A minibinder for a Tomitella oxidase family protein

The binder covers a patch of exposed beta strands, along with nearby loops and part of a helix, on a pyridoxamine 5'-phosphate oxidase family protein from Tomitella. Small and hydrophobic side chains lie there among charged ones. All structures and outcomes here are computed predictions, not measurements, and real binding may differ.

Target sequence: MTPEGTAADTTPTTLERALPRYGSAYLLTVSDAARPHVVEVSASLAAGLLEVGGHGRRSASNARARPEVTVLCPAVVPGGHALIVDGRASVAEDRLFLTVTRAILHRSGEPEASDVTAPGDAGRCVADCVELAFAHE

Starting binder, 89 residues: NKKKEEEDEEKFKKFLKKELEAFKKHLEEIKKKAKNKKELNRLISNLFDDFFKIFKKFAKKNGFSKKEERKYFRKFMRKFIEIEEEVLQ

Computed backbone of the complex, before any changes:
């Protein structure tokens, strides 16, 4: 089955263009015990500010104390790119906003593409990682 | 409808100017007071909660629709975050 993309589908270069392509999102936060917490959320972007909904009280509590958080949007199709958005959380009661600091498209490498044998590059992301542009305004 | 939106925008701009000044003052006090990053983050979080309540009262008092409240709250948050970044850099 071929990809469902329209003719001239291209990899997005901005977060604003990438985010609407995804059907689900997960908010990752870290507790005081350094335990990752993951919850499915909604995410919407306007004017460089990402609002996260449905996050729950534990995610909010974690983000208040440790505002460095991540939103993961899983690939829509097998072999497609996941969207990973890092940012700083700002929580006001039951509302959570993310000021984006990094946005990337990440694909699990195809076996040949991920077969890295160079000794000095073990810690680098040398597979399918595409940095996305984003605007704060 | 358009005249109401213009009146609401003017009310919001006046509200925002006042509250941004207050927020900045409190944030600078918190920066000086906090003993570590964890305490800083918690105090800032409490400050955001306080100003969120102030915004909700303002929106209710001025009869903002849910659409208006959402729009103006995003603008409110963006400006407060800008001030936070300015003060904490």
């Amino acid at each position: 089955m071929t990809p469902e993309g329209t003719a001239a589908d291209t990899t997005p270069t901005t977060l604003e263009r990438a985010l609407p392509r995804y059907g689900s999102a997960y908010l990752l936060t870290v507790s005081d015990a350094a335990r990752p917490h993951v919850v499915e959320v909604s995410a919407s972007l306007a004017a460089g500010l990402l609002e996260v909904g449905g996050h729950g009280r534990r995610s909010a509590s974690n983000a208040r104390a440790r505002p460095e958080v991540t939103v993961l949007c899983p690939a829509v199709v097998p072999g497609g790119h996941a969207l990973i958005v890092d940012g700083r959380a700002s929580v006001a009661e039951d509302r959570l906003f993310l000021t984006v600091t990094r946005a990337i498209l990440h694909r699990s490498g195809e076996p040949e593409a991920s077969d890295v044998t160079a000794p000095g590059d073990a810690g680098r992301c040398v597979a399918d990682c595409v940095e996305l542009a984003f605007a704060h305004e | 409808n358009k005249k109401k939106e213009e009146e609401d925008e003017e009310k919001f701009k006046k509200f925002l100017k006042k509250e941004l000044e207050a927020f900045k003052k409190h944030l600078e006090e918190i920066k000086k007071k906090a003993k570590n990053k964890k305490e800083l983050n918690r105090l800032i979080s409490n400050l955001f909660d306080d100003f969120f309540k102030i915004f909700k009262k303002f929106a209710k008092k001025n009869g903002f629709s849910k659409k208006e409240e959402r729009k103006y709250f995003r603008k409110f948050m963006r400006k407060f975050i800008e001030i936070e970044e300015e003060v904490l850099q």

The binder meets the target with its second and third helices. Each candidate is made from, and compared with, the best design so far, called the baseline.

1. Is the candidate with F48R and M77V predicted to be a poorer binder than the baseline? Yes, a poorer one. In the starting binder, Phe48 on helix 2 grazes target Val91 and Ala92, while Met77 on helix 3 rests against target Ala92 and Phe97. The candidate cannot be placed reliably on the target, so its contacts are unknown and neither edit can be singled out. Both are dropped.

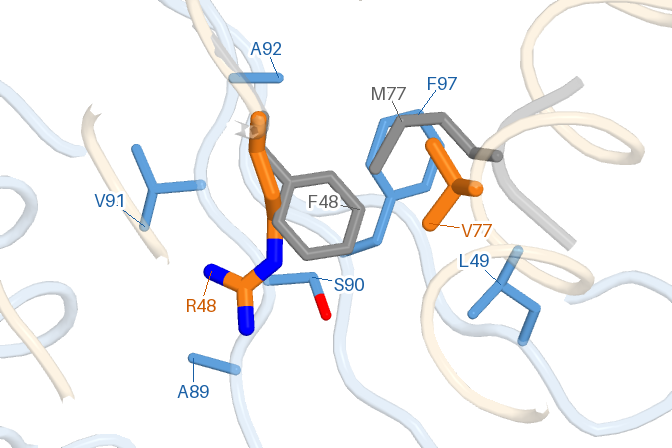
F48R and M77V, with old side chains in gray, new ones in orange, and target residues including Val91, Ala92 and Phe97 in blue. Here and below, any dashes link polar atoms that lie close in one sampled model; the discussion ignores those that don't recur across predictions.

2. Would K38A with M77V be expected to raise or lower binding? Lower it, most likely, so the baseline stays. Binder Lys38, on helix 2, forms a salt bridge with target Asp32 that alanine cannot make, and valine has less reach than methionine. No dependable complex emerges. M77V is shared with the previous candidate, which casts suspicion on it without isolating it.

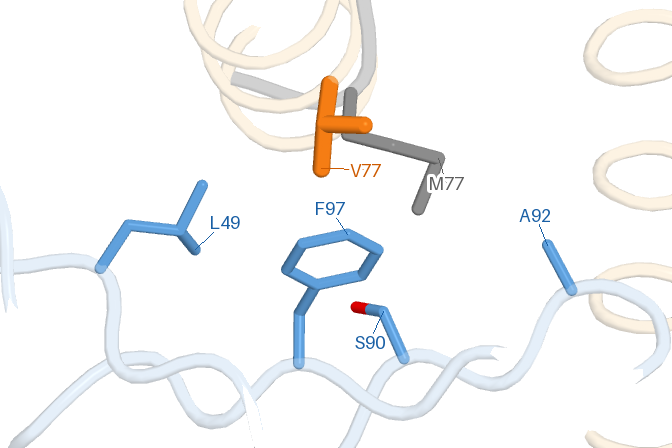
M77V beside target Leu49, Ser90, Ala92 and Phe97.

3. In the model, do K37R and E82V tighten or loosen the complex? Neither; it fares about the same, and the edits are not kept. On binder helix 2, arginine preserves the positive charge of Lys37 and its salt bridge to target Glu68. Position 82, on helix 3, has no lasting target contact before or after. Binder Arg74 gains a hydrogen bond to the backbone of target Ala46, without evident benefit.

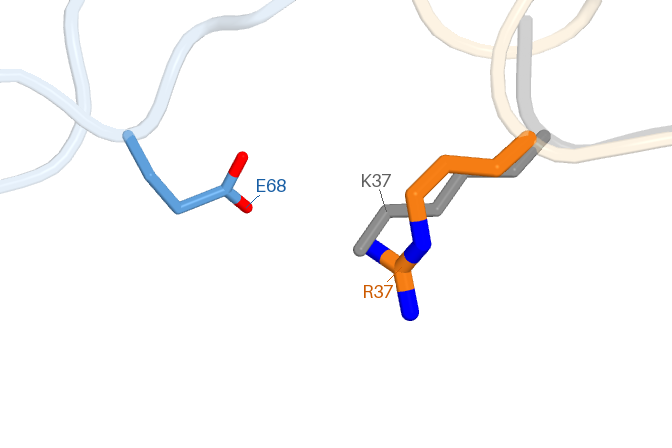
K37R beside target Glu68.

4. Do R70L and R78N improve predicted recognition of the target? No, it worsens greatly, and both are discarded. These helix 3 arginines make only light contact, Arg70 with target Ser44 and Glu51, and Arg78 with target Ala47, Leu49, His136 and Glu137. Losing positive charge near the glutamates may matter, but the candidate's placement is too uncertain to tell.

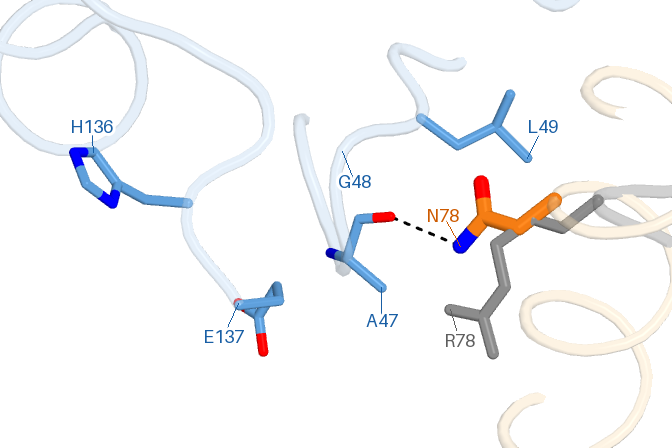
R78N near target Ala47, Leu49, His136 and Glu137.

5. Is S45E with E84Q a gain or a loss for predicted binding? Seemingly a large loss, leaving the baseline in place. Binder Ser45, on helix 2, lies against target Arg64 and hydrogen bonds to it, while Glu84 on helix 3 skims target Arg88 and Ser90. Glutamate looks like a natural partner for arginine, yet the model finds no convincing arrangement. Room at position 45 may be limited, though E84Q could also contribute.

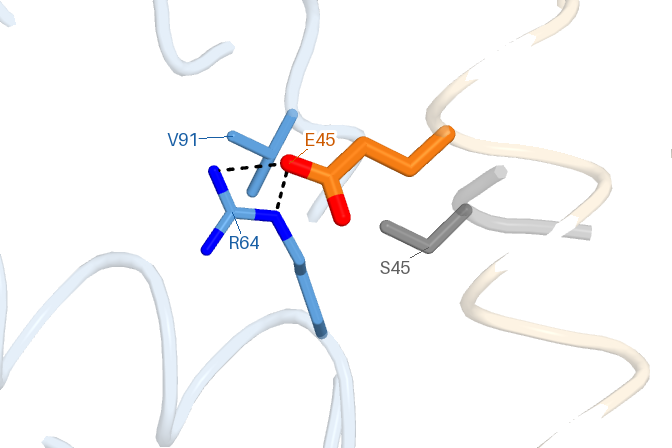
S45E beside target Arg64 and Val91.

6. Is the I81L candidate a poorer binder in the model? Yes, it is predicted to be poorer, and isoleucine stays. Binder Ile81, on helix 3, sits against Ser90 on a target strand. Leucine has the same size but branches farther from the backbone, so shape may matter here. Without a reliable complex, contacts cannot confirm this.

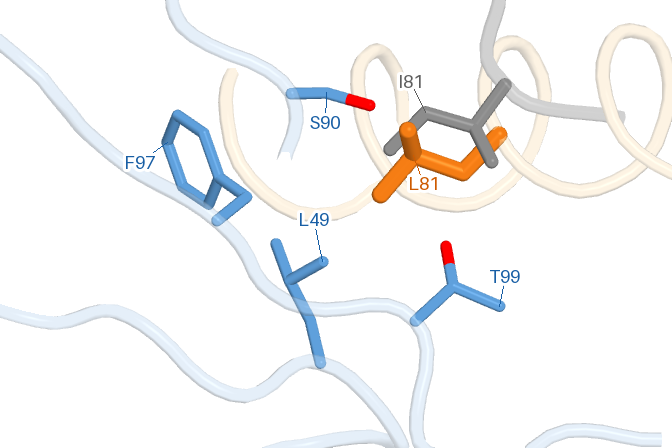
I81L near target Leu49, Ser90, Phe97 and Thr99.

7. Relative to the baseline, should R70Y with E84R be expected to raise or lower binding? Probably lower it, so neither is retained. Light contacts become hydrogen bonds, from binder Tyr70 to target Glu51 and from binder Arg84 to target Ser90 and the Ala89 backbone. However, Arg84 also brings positive charge close to target Arg88. That repulsion, or the charge lost at position 70, may outweigh the new bonds.

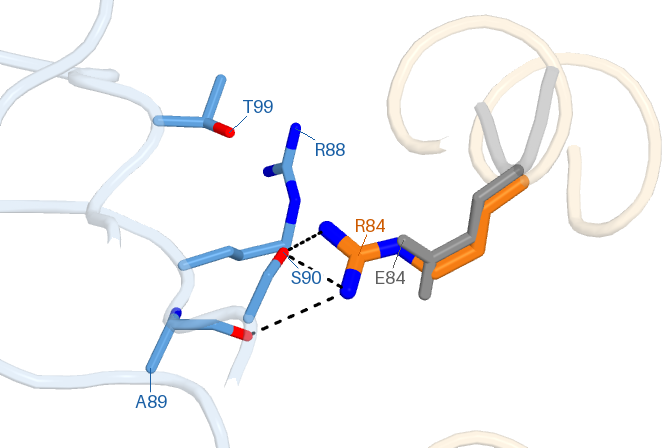
E84R beside target Arg88, Ala89, Ser90 and Thr99.

8. Does E69D tighten or loosen the modelled complex? Neither, to any clear degree, and the baseline stands. The edit shortens a side chain on binder helix 3 while keeping its charge, and neither version has a persistent contact with the target.

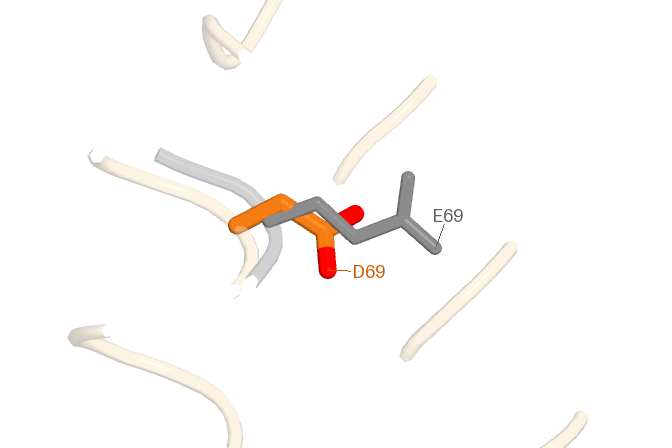
E69D, with no target residue near enough to be drawn.

9. Are S45R and E82Q predicted to confer better recognition? No, much worse, and both are set aside. The candidate has no trustworthy placement. Binder Glu82 makes no stable contact and has already tolerated valine, so suspicion falls on replacing the small Ser45 beside target Arg64. Since candidates with either charge at position 45 fare badly, bulk is a likelier explanation than charge alone.

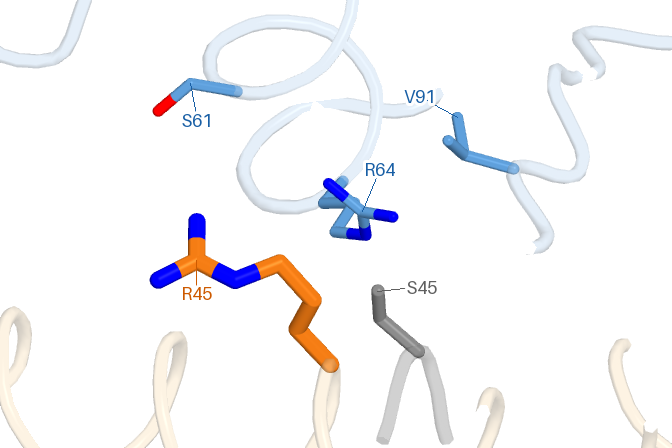
S45R near target Ser61, Arg64 and Val91.

10. Does F73W amount to a gain or a loss in computed binding? Apparently a loss, so phenylalanine remains. Binder Phe73, on helix 3, nestles against target Arg95 and Phe97. The larger tryptophan ring may not fit there, although the model cannot position this candidate well enough to show it.

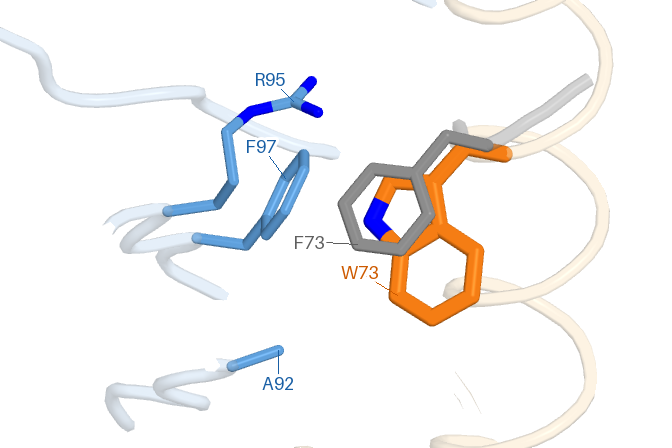
F73W beside target Ala92, Arg95 and Phe97.

11. Is the candidate with F52A and E84A expected to bind more poorly than the baseline? Yes, far more poorly, and it is dropped. Binder Phe52, on helix 2, covers target Ala92, Glu93 and Arg95, and binder Glu84 lies near target Arg88. The edits remove an aromatic surface and a negative charge together. With no credible complex to inspect, their shares of the loss are unclear.

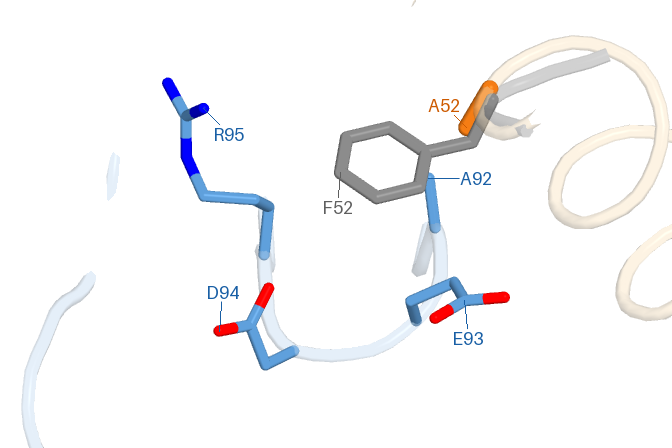
F52A, laid onto the earlier design's pose, near target Ala92, Glu93 and Arg95.

12. Would R42Y with F52Y be expected to raise or lower binding? Raise it, most likely, and both enter the baseline. Binder Tyr52 keeps the ring contacts with target Ala92, Glu93 and Arg95 and adds a hydrogen bond to Arg95. Tyr42, on binder helix 2, only brushes target Arg64, as the arginine did. The added bond is a possible reason, but neither edit is tested alone.

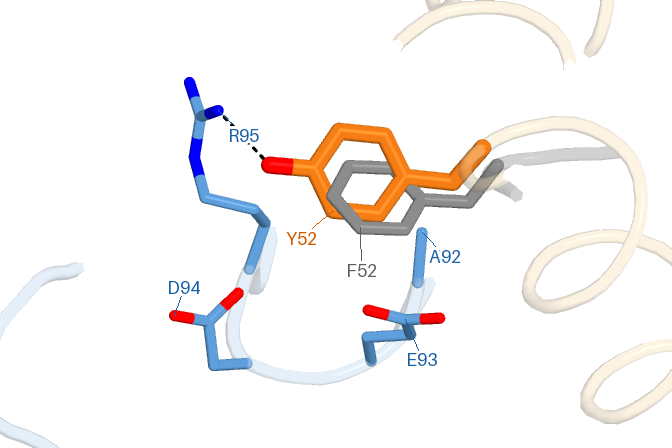
F52Y beside target Ala92, Glu93, Asp94 and Arg95.

13. In the model, does I81Y tighten or loosen the complex? Neither; it comes out about level, so Ile81 stays. The isoleucine touches target Leu49 and Ser90, whereas tyrosine lies against target Arg88, Thr99 and Thr101. Binder Lys38, Tyr42 and Phe48 gain packing, but binder Ser45 and Asp49 lose their polar links to target Arg64, and binder Tyr52 stops resting on target Arg95. These changes may roughly cancel.

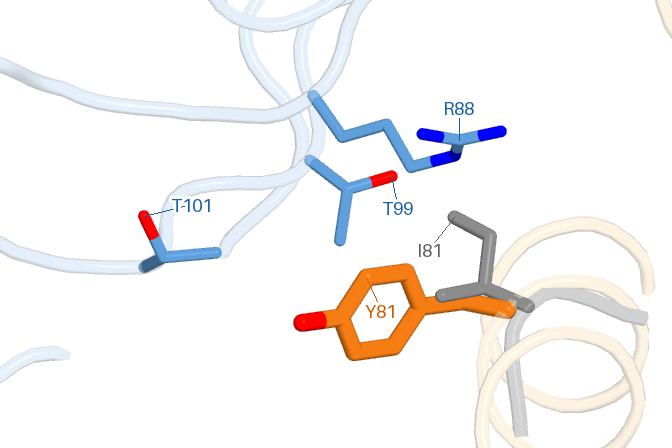
I81Y, with the old binder laid onto the new pose, near target Arg88, Thr99 and Thr101.

14. Does F48R improve predicted recognition of the target? Yes, greatly, and it joins the baseline. Binder Phe48 only skims the target strand from Ser90 to Ala92. Arginine lies along Ser90 and Ala92 and hydrogen bonds to the Val91 backbone, suggesting that a long, flexible chain with a donor tip suits this strand. Binder Lys38, Tyr42 and Phe73 gain packing, while hydrogen bonds from binder Ser45 and Tyr52 disappear, as does the salt bridge from binder Glu84 to target Arg88. The result points further toward M77V as the first candidate's problem, although the baseline has since changed.

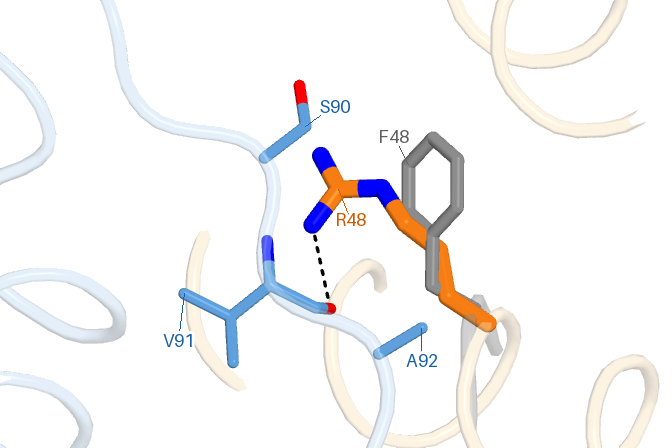
F48R beside target Ser90, Val91 and Ala92.

15. Are S45H and E82Y a gain or a loss for modelled binding? Seemingly a heavy loss, and neither is kept. Binder His45 still leans on target Arg64, but binder Lys38 loses target Asp32 and Ala65, and binder Asn41 loses its hydrogen bond to the Ala65 backbone. Binder position 82 gives up a faint contact with target Glu137, while binder Met77 gains one with target Ser90. A bulkier residue 45 may unseat this part of helix 2, which would fit the glutamate and arginine results too.

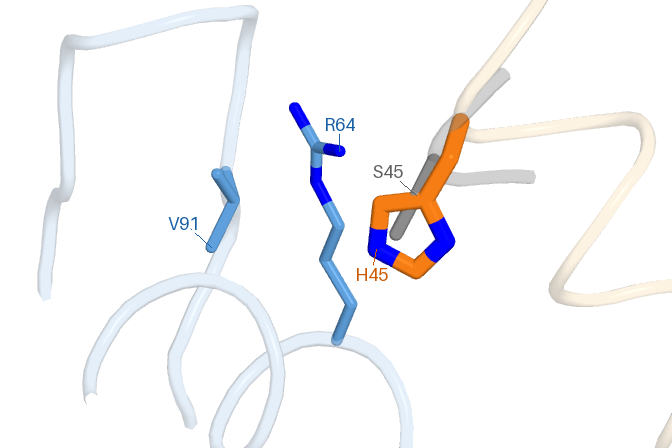
S45H beside target Arg64 and Val91.

16. Is the candidate with Y52A and R74A predicted to be a poorer binder? No, a better one, and both edits are kept. Binder Ala52 still touches target Glu93 but no longer Ala92 or Arg95. On binder helix 3, Ala74 stays against target Ala46 and Phe97, giving up the Glu51 salt bridge and a hydrogen bond to the Leu49 backbone. Meanwhile, binder Arg70 gains a hydrogen bond to target Ser44, and binder Met77 settles onto target Ser90 and Ala92. Smaller side chains may let their neighbors seat better, though neither edit can take sole credit. Despite candidate 11, a ring at position 52 is dispensable in this setting.

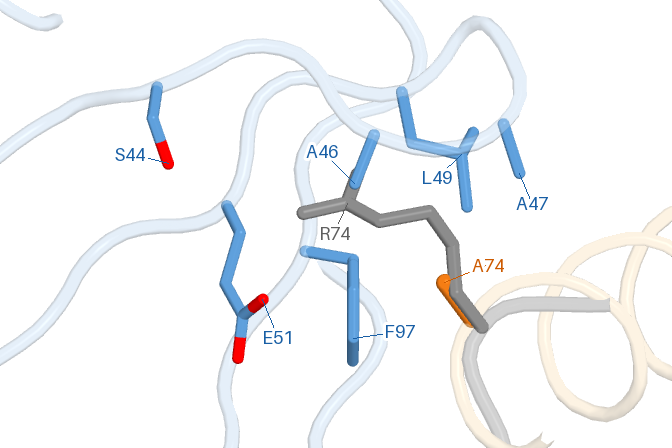
R74A near target Ala46, Leu49, Glu51 and Phe97.

The best design carries R42Y, F48R, F52A and R74A relative to the start. It is predicted to bind far better, and its interface is modelled with confidence.

Final sequence: NKKKEEEDEEKFKKFLKKELEAFKKHLEEIKKKAKNKKELNYLISNLRDDFAKIFKKFAKKNGFSKKEERKYFAKFMRKFIEIEEEVLQ

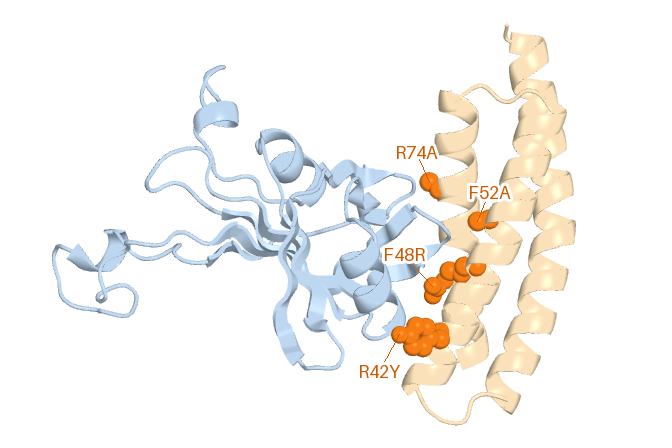
The whole final complex, with the target in pale blue, the binder in pale orange, and side chains that differ from the start as orange spheres.

On binder helix 2, the predictions most clearly favor arginine at position 48, running along target Ser90 to Ala92 and bonding to the backbone. They also appear to favor a small residue at 45 beside target Arg64, which binder Tyr42 and Asp49 contact as well. Polar links complete this side, from binder Lys38, Asn41 and Lys53 to target Asp32, Ala65 and Glu93, respectively.

On helix 3, they favor a hydrophobic face of Phe73, Ala74, Met77 and Ile81 over target Ala46, Leu49, Ser90, Ala92 and Phe97, flanked by binder Arg70 and Arg78 near target Glu51 and Glu137. Alanines at binder positions 52 and 74 are favored as a pair in a design that already has Tyr42 and Arg48. The predictions argue against tryptophan at 73 and leucine at 81. With less certainty, because those edits come in pairs, they also argue against enlarging Ser45, shortening Met77, or removing both flanking arginines.